Designing an antibody against a phage ABA sandwich domain-containing protein

The surface this antibody covers on its target, a phage ABA sandwich domain-containing protein from Bacillus, includes a loop of acidic and hydrophobic residues, a strand bearing aromatic side chains, and helices that present leucine and lysine. The binder is an Fv, with each chain numbered sequentially. All structures and outcomes here are computed, so however plausible they seem, none is a measurement.

Target sequence: MRSNAVINELIQDRLFNGYKKKITPDECFELLGDIVADELAFDNDGKVVNLKNFAGEMSLALQVVEKLQKDYGLNFYLSREHDFIGLEDWCASFDEYEAWAEKPEKATCLAALKALKIR

Starting heavy and light chains: VH: QVQLVESGGGVVQPGRSLRLSCAASGFRSFLYDMHWVRQAPGKGLEWVAIIDGLFDDKYYADSVKGRFTISRDNSKNTLHLQMNSLRAEDTAIYYCARDRHTVIDGSLGGLMYVWGQGTTVTVSS VL: QSVLTQPPSVSEAPRQRVTISCSGSSSNIGSSDVNWYQQFPGKAPKLLIYYNNKRPSGVSDRFSGSKSGTSASLAISGLQSEDEAYYYCAAWDSSLTVIVFGGGTKLTVL

Computed backbone of the complex, before any changes:
């Protein structure tokens, strides 16, 4: 099964300008006050962020929509439909940048990544 | 409306090169994973190469790695396969195909639902 | 040899049922969806079954797919002469990082 984790990391990196980094137990304690992880997500200012499950939760995928509309003025469309061959899935698009998936939140995030490709 | 048309096949001697083209219409091909798949005479389908629709990352079958290069020209909405150092075993009909999904969502990858008619490459002396 | 194993041929009388097997491994069928393609002689392949068991609109419900463990199966009921074709299974292989096909099965309707 393809993990949403790769999609979520790409969304964080490409849209919210963050990155993931392996950390030592000492670094984890310094950053969080406890030793609870061996890898953390960071924004471009180097602040720890929770890596959000954008592709797994529709409410979080909608934050991706808002960010793309704010930063690039893209119009978002989401529908459940059959394509021209007769395959049924969720179709998400940002302007002309479309993607298809079994879940609407995943389709939304994949379409977002396509829209960011030319950026 | 959505259509793929391959061209550039022909008869060539071993060691020579050919460049295949796949003209896409009805969609913007750079937004989709695009494949080359070949079929030798009397044989089954063999996947050859992919260029992905997110990052233009390229992947090849071991049988062609180092000799073939997949690429696309987005201004002309065409997919290409540059075939160097051709061998007799490269003789096949070459199809281009559009994937519905992306290699990043690999459990759903390889859903080639739009195919061209193919172009024939014959490598013989 | 193909990564996915299919019988080279199957045959059955009209209006009967036939199955075509596709055997793989944990790195392909065991972890990825299986798609099936139909190919008539001289024609390009056509998508027949996707996501293991789903049919595009326009594909007869006489065709059905299933998957169990590292194997997949295509069943064709009510065989008709126009079902004579080659049938290929395909799946993503996470270990090889490529798409793998079965060797293809020629269906003959007796």
């Amino acid at each position: 099964m393809r993990s949403n984790a790769v999609i979520n990391e790409l969304i964080q990196d490409r849209l919210f300008n963050g990155y993931k980094k392996k950390i030592t137990p000492d670094e984890c304690f310094e950053l969080l006050g406890d030793i609870v992880a061996d890898e953390l997500a960071f924004d471009n200012d180097g602040k720890v962020v929770n890596l959000k499950n954008f592709a797994g939760e529709m409410s979080l995928a909608l934050q991706v929509v808002e960010k793309l509309q704010k930063d690039y003025g893209l119009n978002f469309y989401l529908s459940r439909e059959h394509d021209f061959i007769g395959l049924e899935d969720w179709c998400a698009s940002f302007d002309e940048y479309e993607a298809w998936a079994e879940k609407p939140e995943k389709a939304t995030c994949l379409a977002a990544l396509k829209a960011l490709k030319i950026r | 409306q959505v259509q793929l048309v391959e061209s550039g096949g022909g008869v060539v001697q071993p060691g020579r090169s050919l460049r295949l083209s796949c003209a896409a219409s009805g969609f913007r091909s750079f937004l989709y994973d695009m494949h080359w798949v070949r079929q030798a005479p009397g044989k089954g389908l063999e996947w050859v190469a992919i260029i992905d629709g997110l990052f233009d990352d390229k992947y090849y079958a071991d049988s062609v790695k180092g000799r073939f290069t997949i690429s696309r020209d987005n201004s002309k909405n065409t997919l290409h396969l540059q075939m160097n150092s051709l061998r007799a075993e490269d003789t096949a009909i070459y199809y281009c195909a559009r994937d519905r999904h992306t290699v990043i969502d690999g459990s759903l990858g390889g859903l080639m639902y739009v195919w061209g008619q193919g172009t024939t490459v014959t490598v013989s002396s | 040899q193909s990564v996915l194993t299919q019988p080279p041929s199957v045959s059955e009388a009209p209006r009967q049922r036939v199955t075509i097997s596709c055997s793989g491994s944990s790195s392909n069928i065991g972890s990825s969806d299986v798609n099936w393609y139909q190919q008539f002689p001289g024609k390009a392949p056509k998508l027949l079954i996707y996501y293991n068991n789903k049919r595009p609109s326009g594909v007869s419900d006489r065709f059905s797919g299933s998957k169990s463990g590292t194997s997949a199966s295509l069943a064709i009921s009510g065989l008709q002469s126009e079902d004579e074709a080659y049938y290929y299974c395909a799946a993503w292989d996470s270990s090889l990082t490529v798409i793998v096909f079965g060797g293809g099965t020629k269906l003959t309707v007796l």

Each round is built on, and compared with, the best design so far, called the reference.

Round 1. Problem: Before heavy F30I/light Y51R goes on the order sheet, does it hurt binding? Solution: Yes, predicted binding suffers. Heavy Ile30 keeps the phenylalanine's contacts with target Lys117 but no longer reaches target Ile118. Light Arg51 forms salt bridges with target Asp89 and Glu102, where tyrosine touched both and hydrogen-bonded to the aspartate. The charges look well matched, but either change could be behind the loss.

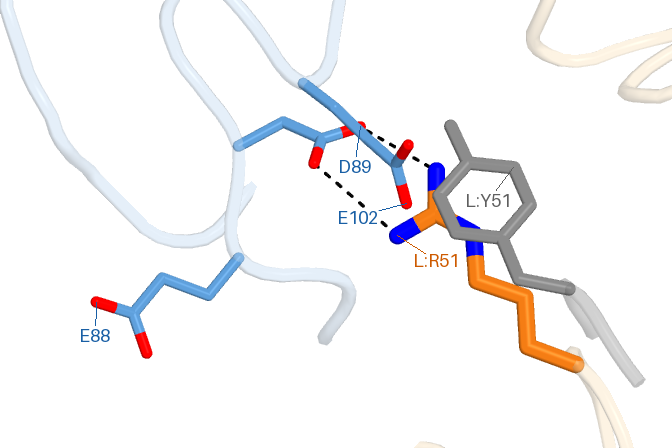
Light Y51R near target Glu88, Asp89 and Glu102, with the old side chain gray, the new one orange and target residues blue. Each close-up shows one of several predicted models, with close polar atoms joined by dashes; the text goes by what most predictions agree on, which may be fewer bonds.

Round 2. Problem: Is light Y50Q worth pursuing? Solution: No, it is predicted to bind far worse. Light Tyr50, a framework residue, lies against target Leu87 and hydrogen-bonds to the backbone of target Glu88. The variant cannot be placed reliably on the target, but glutamine presumably makes a poor substitute for a broad ring covering a leucine.

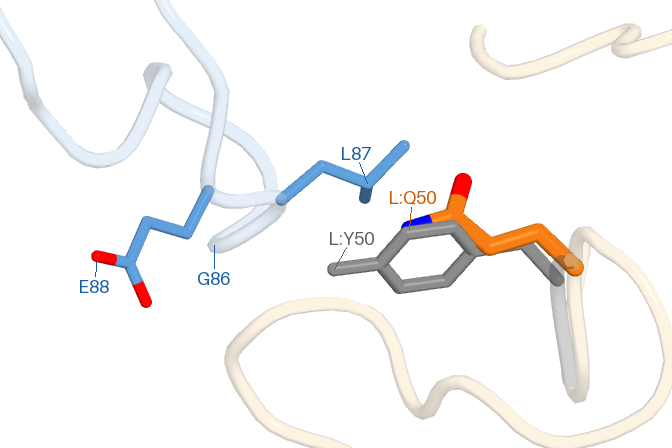
Light Y50Q, laid onto the reference's pose, near target Gly86, Leu87 and Glu88.

Round 3. Problem: How would you characterise the impact of light S57P on the bound state? Solution: The modelled bound state is destabilised. Light Ser57 shares a main-chain hydrogen bond with target Gly86. Proline lacks an amide hydrogen and restricts the backbone, which may spoil that pairing, although the variant's binding geometry is uncertain.

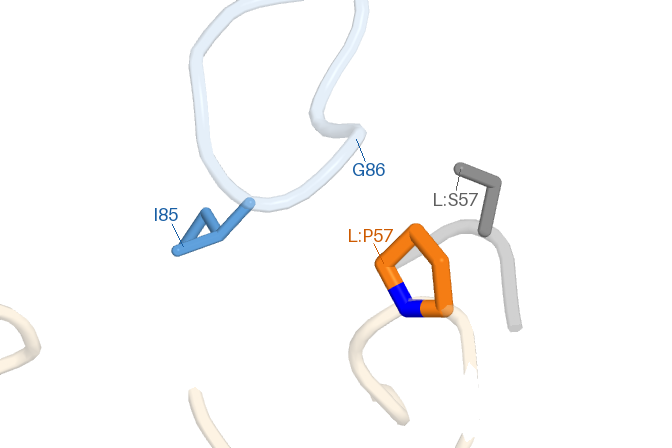
Light S57P beside target Ile85 and Gly86.

Round 4. Problem: How does heavy Y113N/light Y50D change affinity? Solution: It is expected to lower it. Heavy Tyr113 rests on target Phe84, Ile85 and Leu87, and light Tyr50 covers the same leucine. With both rings gone, no dependable structure emerges. Round 2 suggests that losing light Tyr50 could be enough, leaving the effect of the heavy change unknown.

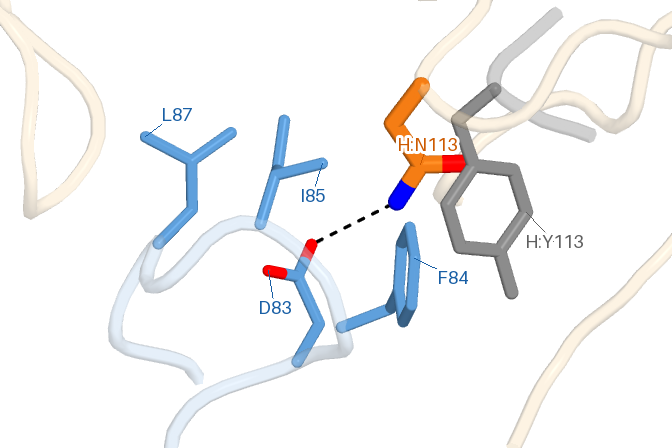
Heavy Y113N with target Asp83, Phe84, Ile85 and Leu87.

Round 5. Problem: Can you explain what heavy L31N does to binding? Solution: It enhances predicted binding and becomes the reference. Like the leucine, heavy Asn31 touches target Tyr97 and bonds through its backbone to target Lys114. It adds hydrogen bonds to the backbone of target Glu96 and Glu98, and lies against the latter. An amide can both donate and accept hydrogen bonds, which probably suits this exposed main chain. Nearby, heavy Tyr32 gains a hydrogen bond to target Trp100, while heavy Asp56 loses its salt bridge to target Lys117.

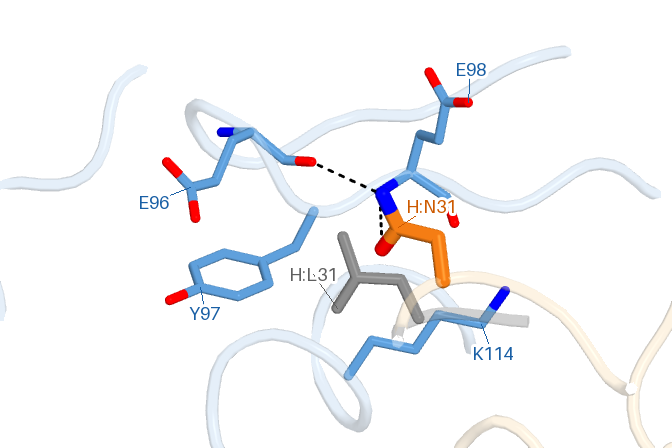
Heavy L31N with target Glu96, Tyr97, Glu98 and Lys114.

Round 6. Problem: Does heavy R28I/N31L hurt binding? Solution: Yes, computed binding weakens. Heavy Ile28 reaches target Tyr97, whereas the reference's arginine has no lasting contact. Heavy Leu31 touches target Tyr97, Lys114, Lys117 and Ile118 but gives up the asparagine's hydrogen bonds. Undoing round 5 is the likely cost, though the isoleucine is not tested alone.

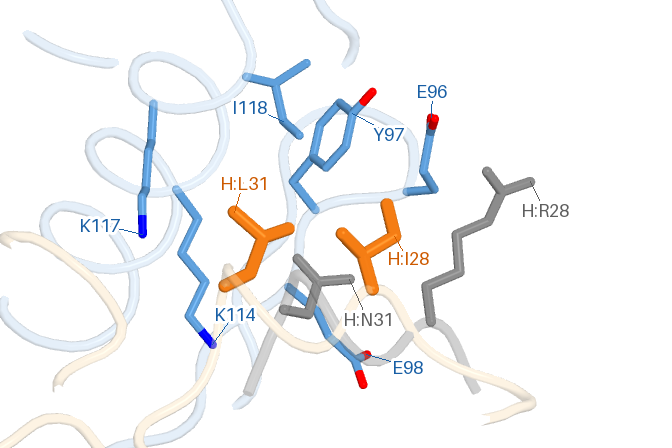
Heavy R28I/N31L among target Glu96, Tyr97, Glu98, Lys114, Lys117 and Ile118.

Round 7. Problem: Is heavy N31G/light Y50T worth taking further? Solution: No, its predicted binding is much worse. Glycine removes the amide that bonds to target Glu96 and Glu98, and threonine removes the ring over target Leu87. The resulting complex is too uncertain to read, but earlier single changes suggest that both losses matter.

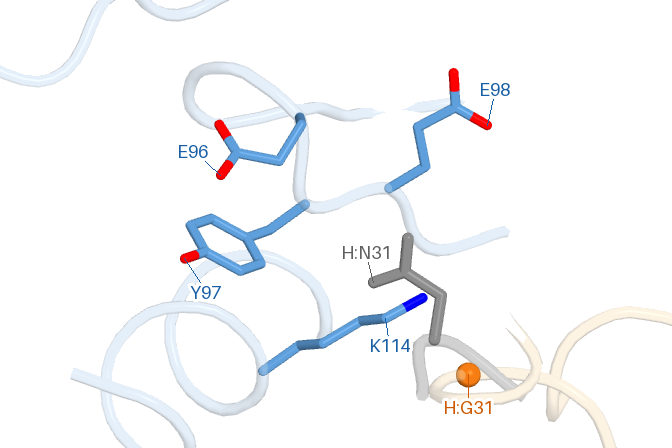
Heavy N31G near target Glu96, Tyr97, Glu98 and Lys114.

Round 8. Problem: What is the impact of heavy G53A on the bound state? Solution: It is predicted to be stabilised, and the change joins heavy L31N in the reference. Heavy Ala53 keeps the glycine's backbone hydrogen bond to target Lys117, and heavy Asp56 regains its salt bridge to that lysine. Meanwhile, heavy His101 and Asp105 lose polar contacts with target Trp100 and Lys106, respectively. These exchanges do not clearly explain the gain; perhaps alanine steadies the loop.

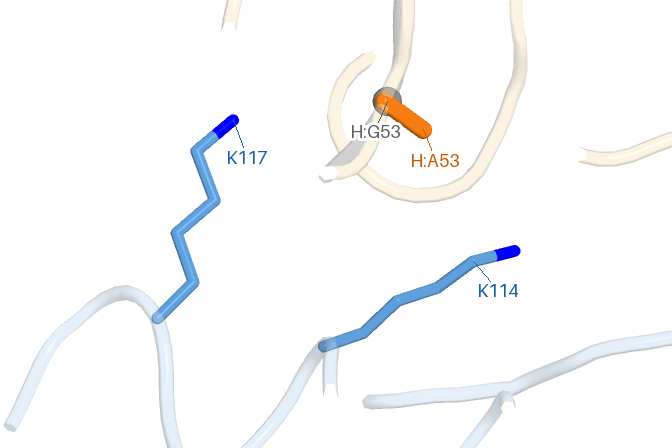
Heavy G53A beside target Lys114 and Lys117.

Round 9. Problem: How does heavy N31T/D56R affect affinity? Solution: It lowers the predicted affinity. Heavy Thr31 retains the hydrogen bond to the backbone of target Glu98 but not Glu96. Heavy Arg56 trades the aspartate's salt bridge with target Lys117 for a bond to the backbone of target Arg119, and heavy Ala53 also lets go of that lysine. Either the missing amide or the reversed charge could be responsible.

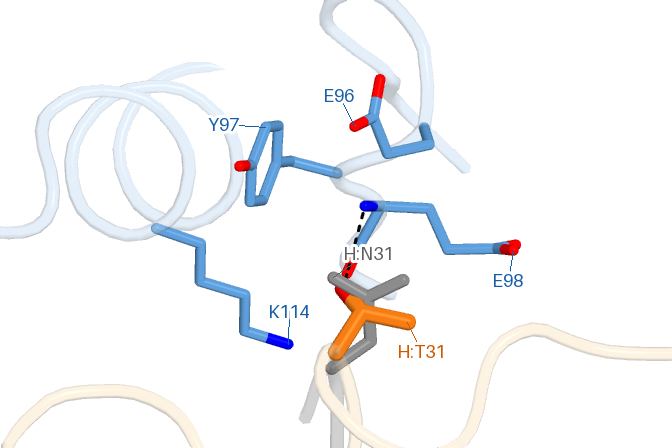
Heavy N31T with target Glu96, Tyr97, Glu98 and Lys114.

Round 10. Problem: What does heavy L54Y do to binding? Solution: It impairs modelled binding. Leucine and tyrosine both sit against target Leu113 and Lys114, and heavy Arg98 even gains contact with target Phe84. The contacts offer no explanation, though the bulkier, more polar ring may fit this helix less comfortably.

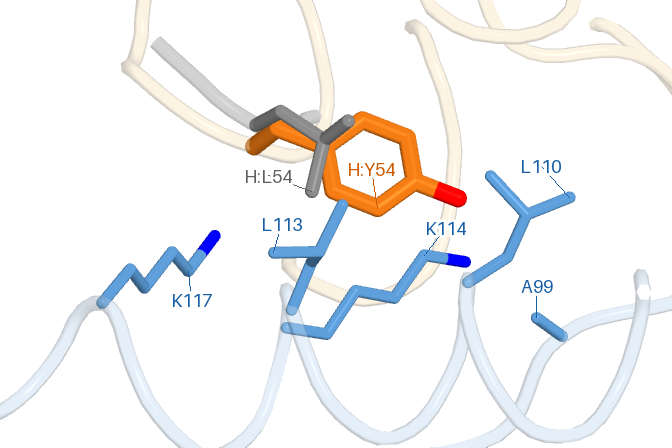
Heavy L54Y among target Ala99, Leu110, Leu113, Lys114 and Lys117.

Round 11. Problem: Before we order heavy N31I/light S57T, does it harm binding? Solution: Yes, binding is expected to suffer. Heavy Ile31 still touches target Tyr97, but its hydrocarbon side chain cannot hydrogen-bond to target Glu96 or Glu98. Light Thr57 stays against target Gly86 and forms a main-chain bond to it that the current reference lacks. Suspicion therefore falls on the heavy change, without proof.

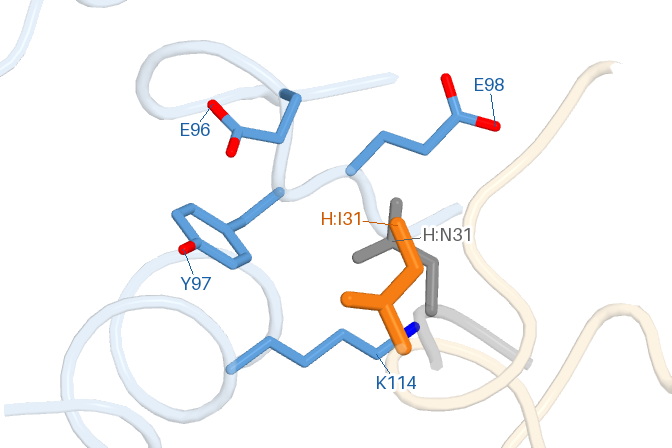
Heavy N31I near target Glu96, Tyr97, Glu98 and Lys114.

Round 12. Problem: Is heavy R100G worth pursuing for binding? Solution: No, it is computed to bind worse. Heavy Arg100 forms salt bridges with target Asp83 and Asp89, bonds to the backbone of target Leu87 and leans on target Trp100. Glycine holds none of these contacts, suggesting that this acidic loop favors a long, positive side chain here.

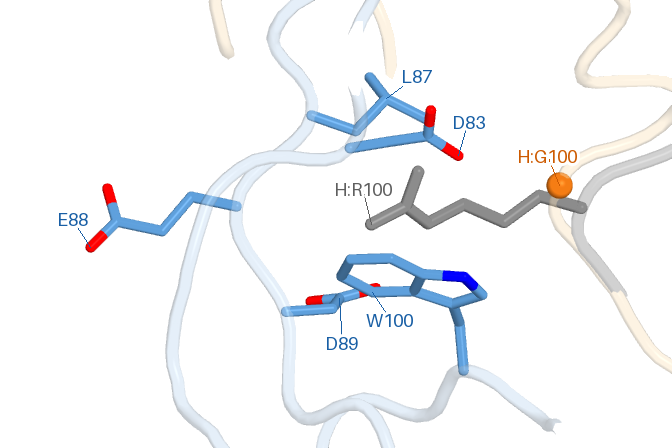
Heavy R100G with target Asp83, Leu87, Glu88, Asp89 and Trp100.

Round 13. Problem: How does the bound state respond to heavy Y32V? Solution: It is predicted to be destabilised. Heavy Tyr32 both touches and hydrogen-bonds to target Glu98 and Trp100, whereas valine keeps only a nonpolar contact with the tryptophan. Tyrosine's reach and hydroxyl probably both count.

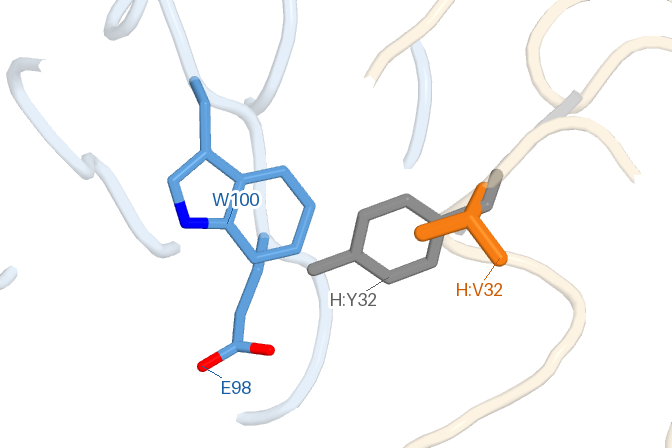
Heavy Y32V beside target Glu98 and Trp100.

Round 14. Problem: How does heavy N31W/T102D change affinity? Solution: Predicted affinity falls sharply. In the reference, heavy Asn31 bonds to the target backbone, while heavy Thr102 touches target Leu110 and hydrogen-bonds to target Lys114. The variant has no trustworthy bound arrangement. Tryptophan may crowd the strand, or aspartate may be uncomfortable beside the leucine; the effects cannot be separated.

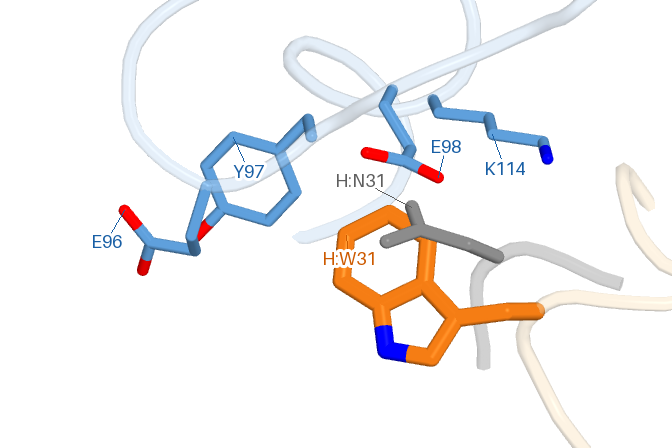
Heavy N31W with target Glu96, Tyr97, Glu98 and Lys114.

Round 15. Problem: Can you explain the effect of heavy S107E/Y113D on binding? Solution: It enhances computed binding, and both changes enter the reference. Heavy Glu107 forms a salt bridge with target Arg2, where serine had no stable partner. Heavy Asp113 keeps the tyrosine's contact with target Ile85 but not Leu87, and heavy Arg100 loses some packing against target Asp89. The new charge pair is a plausible source of the gain, but neither change is tested alone.

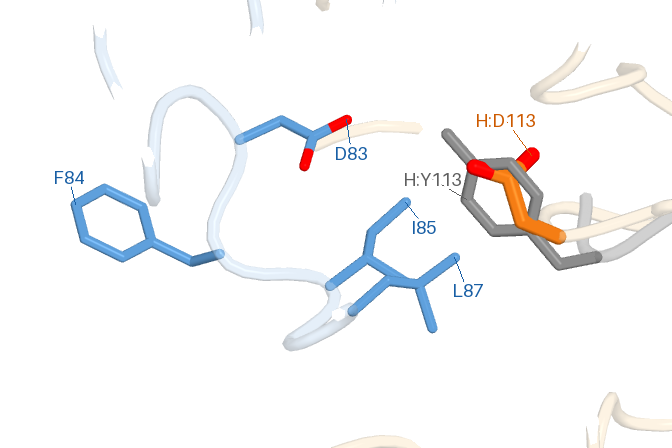
Heavy Y113D near target Asp83, Phe84, Ile85 and Leu87.

Round 16. Problem: Would light V98S hurt binding? Solution: No, it is predicted to be essentially neutral, and the reference keeps its valine. Neither side chain makes persistent contact with the target, which probably explains why the added polarity matters so little.

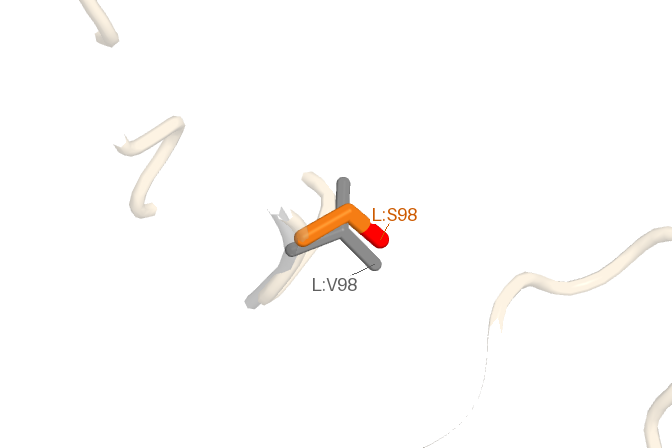
Light V98S, with no target residue close enough to be drawn.

Round 17. Problem: Is heavy Y32L worth pursuing? Solution: No, it is expected to bind worse. Heavy Leu32 touches target Trp100 but loses the tyrosine's hydrogen bond to it and all contact with target Glu98. As with valine, hydrophobic contact alone appears insufficient.

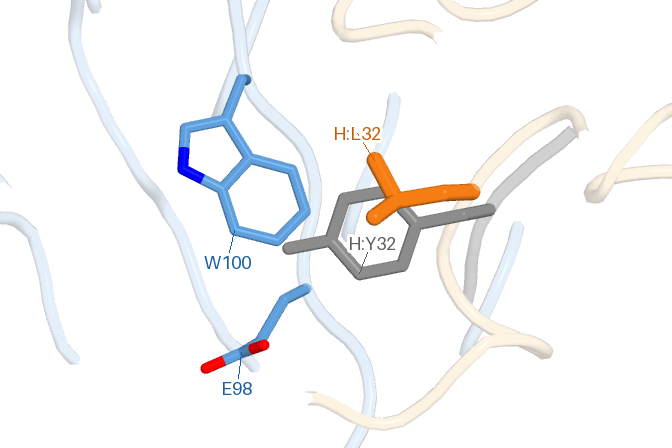
Heavy Y32L beside target Glu98 and Trp100.

The best design overall is the round 15 variant, carrying heavy L31N/G53A/S107E/Y113D and an unchanged light chain. It is predicted to bind far better than the starting antibody, and its interface is modelled with confidence.

Final heavy and light chains: VH: QVQLVESGGGVVQPGRSLRLSCAASGFRSFNYDMHWVRQAPGKGLEWVAIIDALFDDKYYADSVKGRFTISRDNSKNTLHLQMNSLRAEDTAIYYCARDRHTVIDGELGGLMDVWGQGTTVTVSS VL: QSVLTQPPSVSEAPRQRVTISCSGSSSNIGSSDVNWYQQFPGKAPKLLIYYNNKRPSGVSDRFSGSKSGTSASLAISGLQSEDEAYYYCAAWDSSLTVIVFGGGTKLTVL

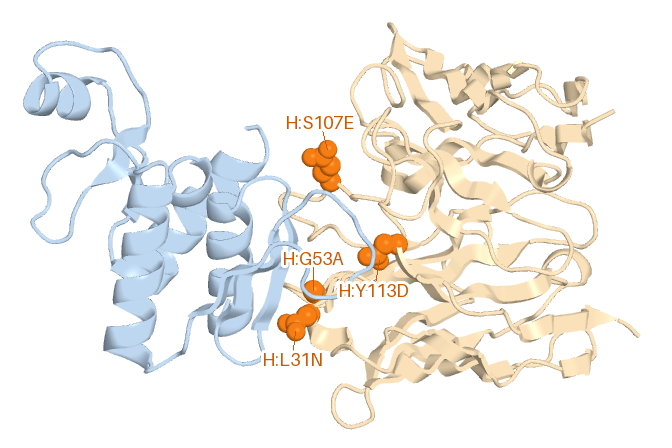
The whole final complex, with the target pale blue, the binder pale orange and side chains that differ from the start as orange spheres.

Along the target's strand, the predictions favor hydrogen-bonding side chains: heavy Asn31 for the backbone of target Glu96 and Glu98, and heavy Tyr32 for target Glu98 and Trp100. At the acidic loop, they favor positive heavy Arg100 between target Asp83 and Asp89, aromatic light Tyr50 over target Leu87, and a backbone at light 57 that can pair with target Gly86. Beside target Leu113 and Lys114, they prefer leucine to tyrosine at heavy 54, and alanine to glycine at heavy 53. Acidic residues at heavy 107 and 113 are favored as a pair, with the former reaching target Arg2.

The predictions argue against aliphatic residues at heavy 32, glycine at heavy 100, proline at light 57 and loss of the ring at light 50. Every replacement of heavy Asn31 also fares worse, though always alongside another change, so a small amide remains the best-supported choice there.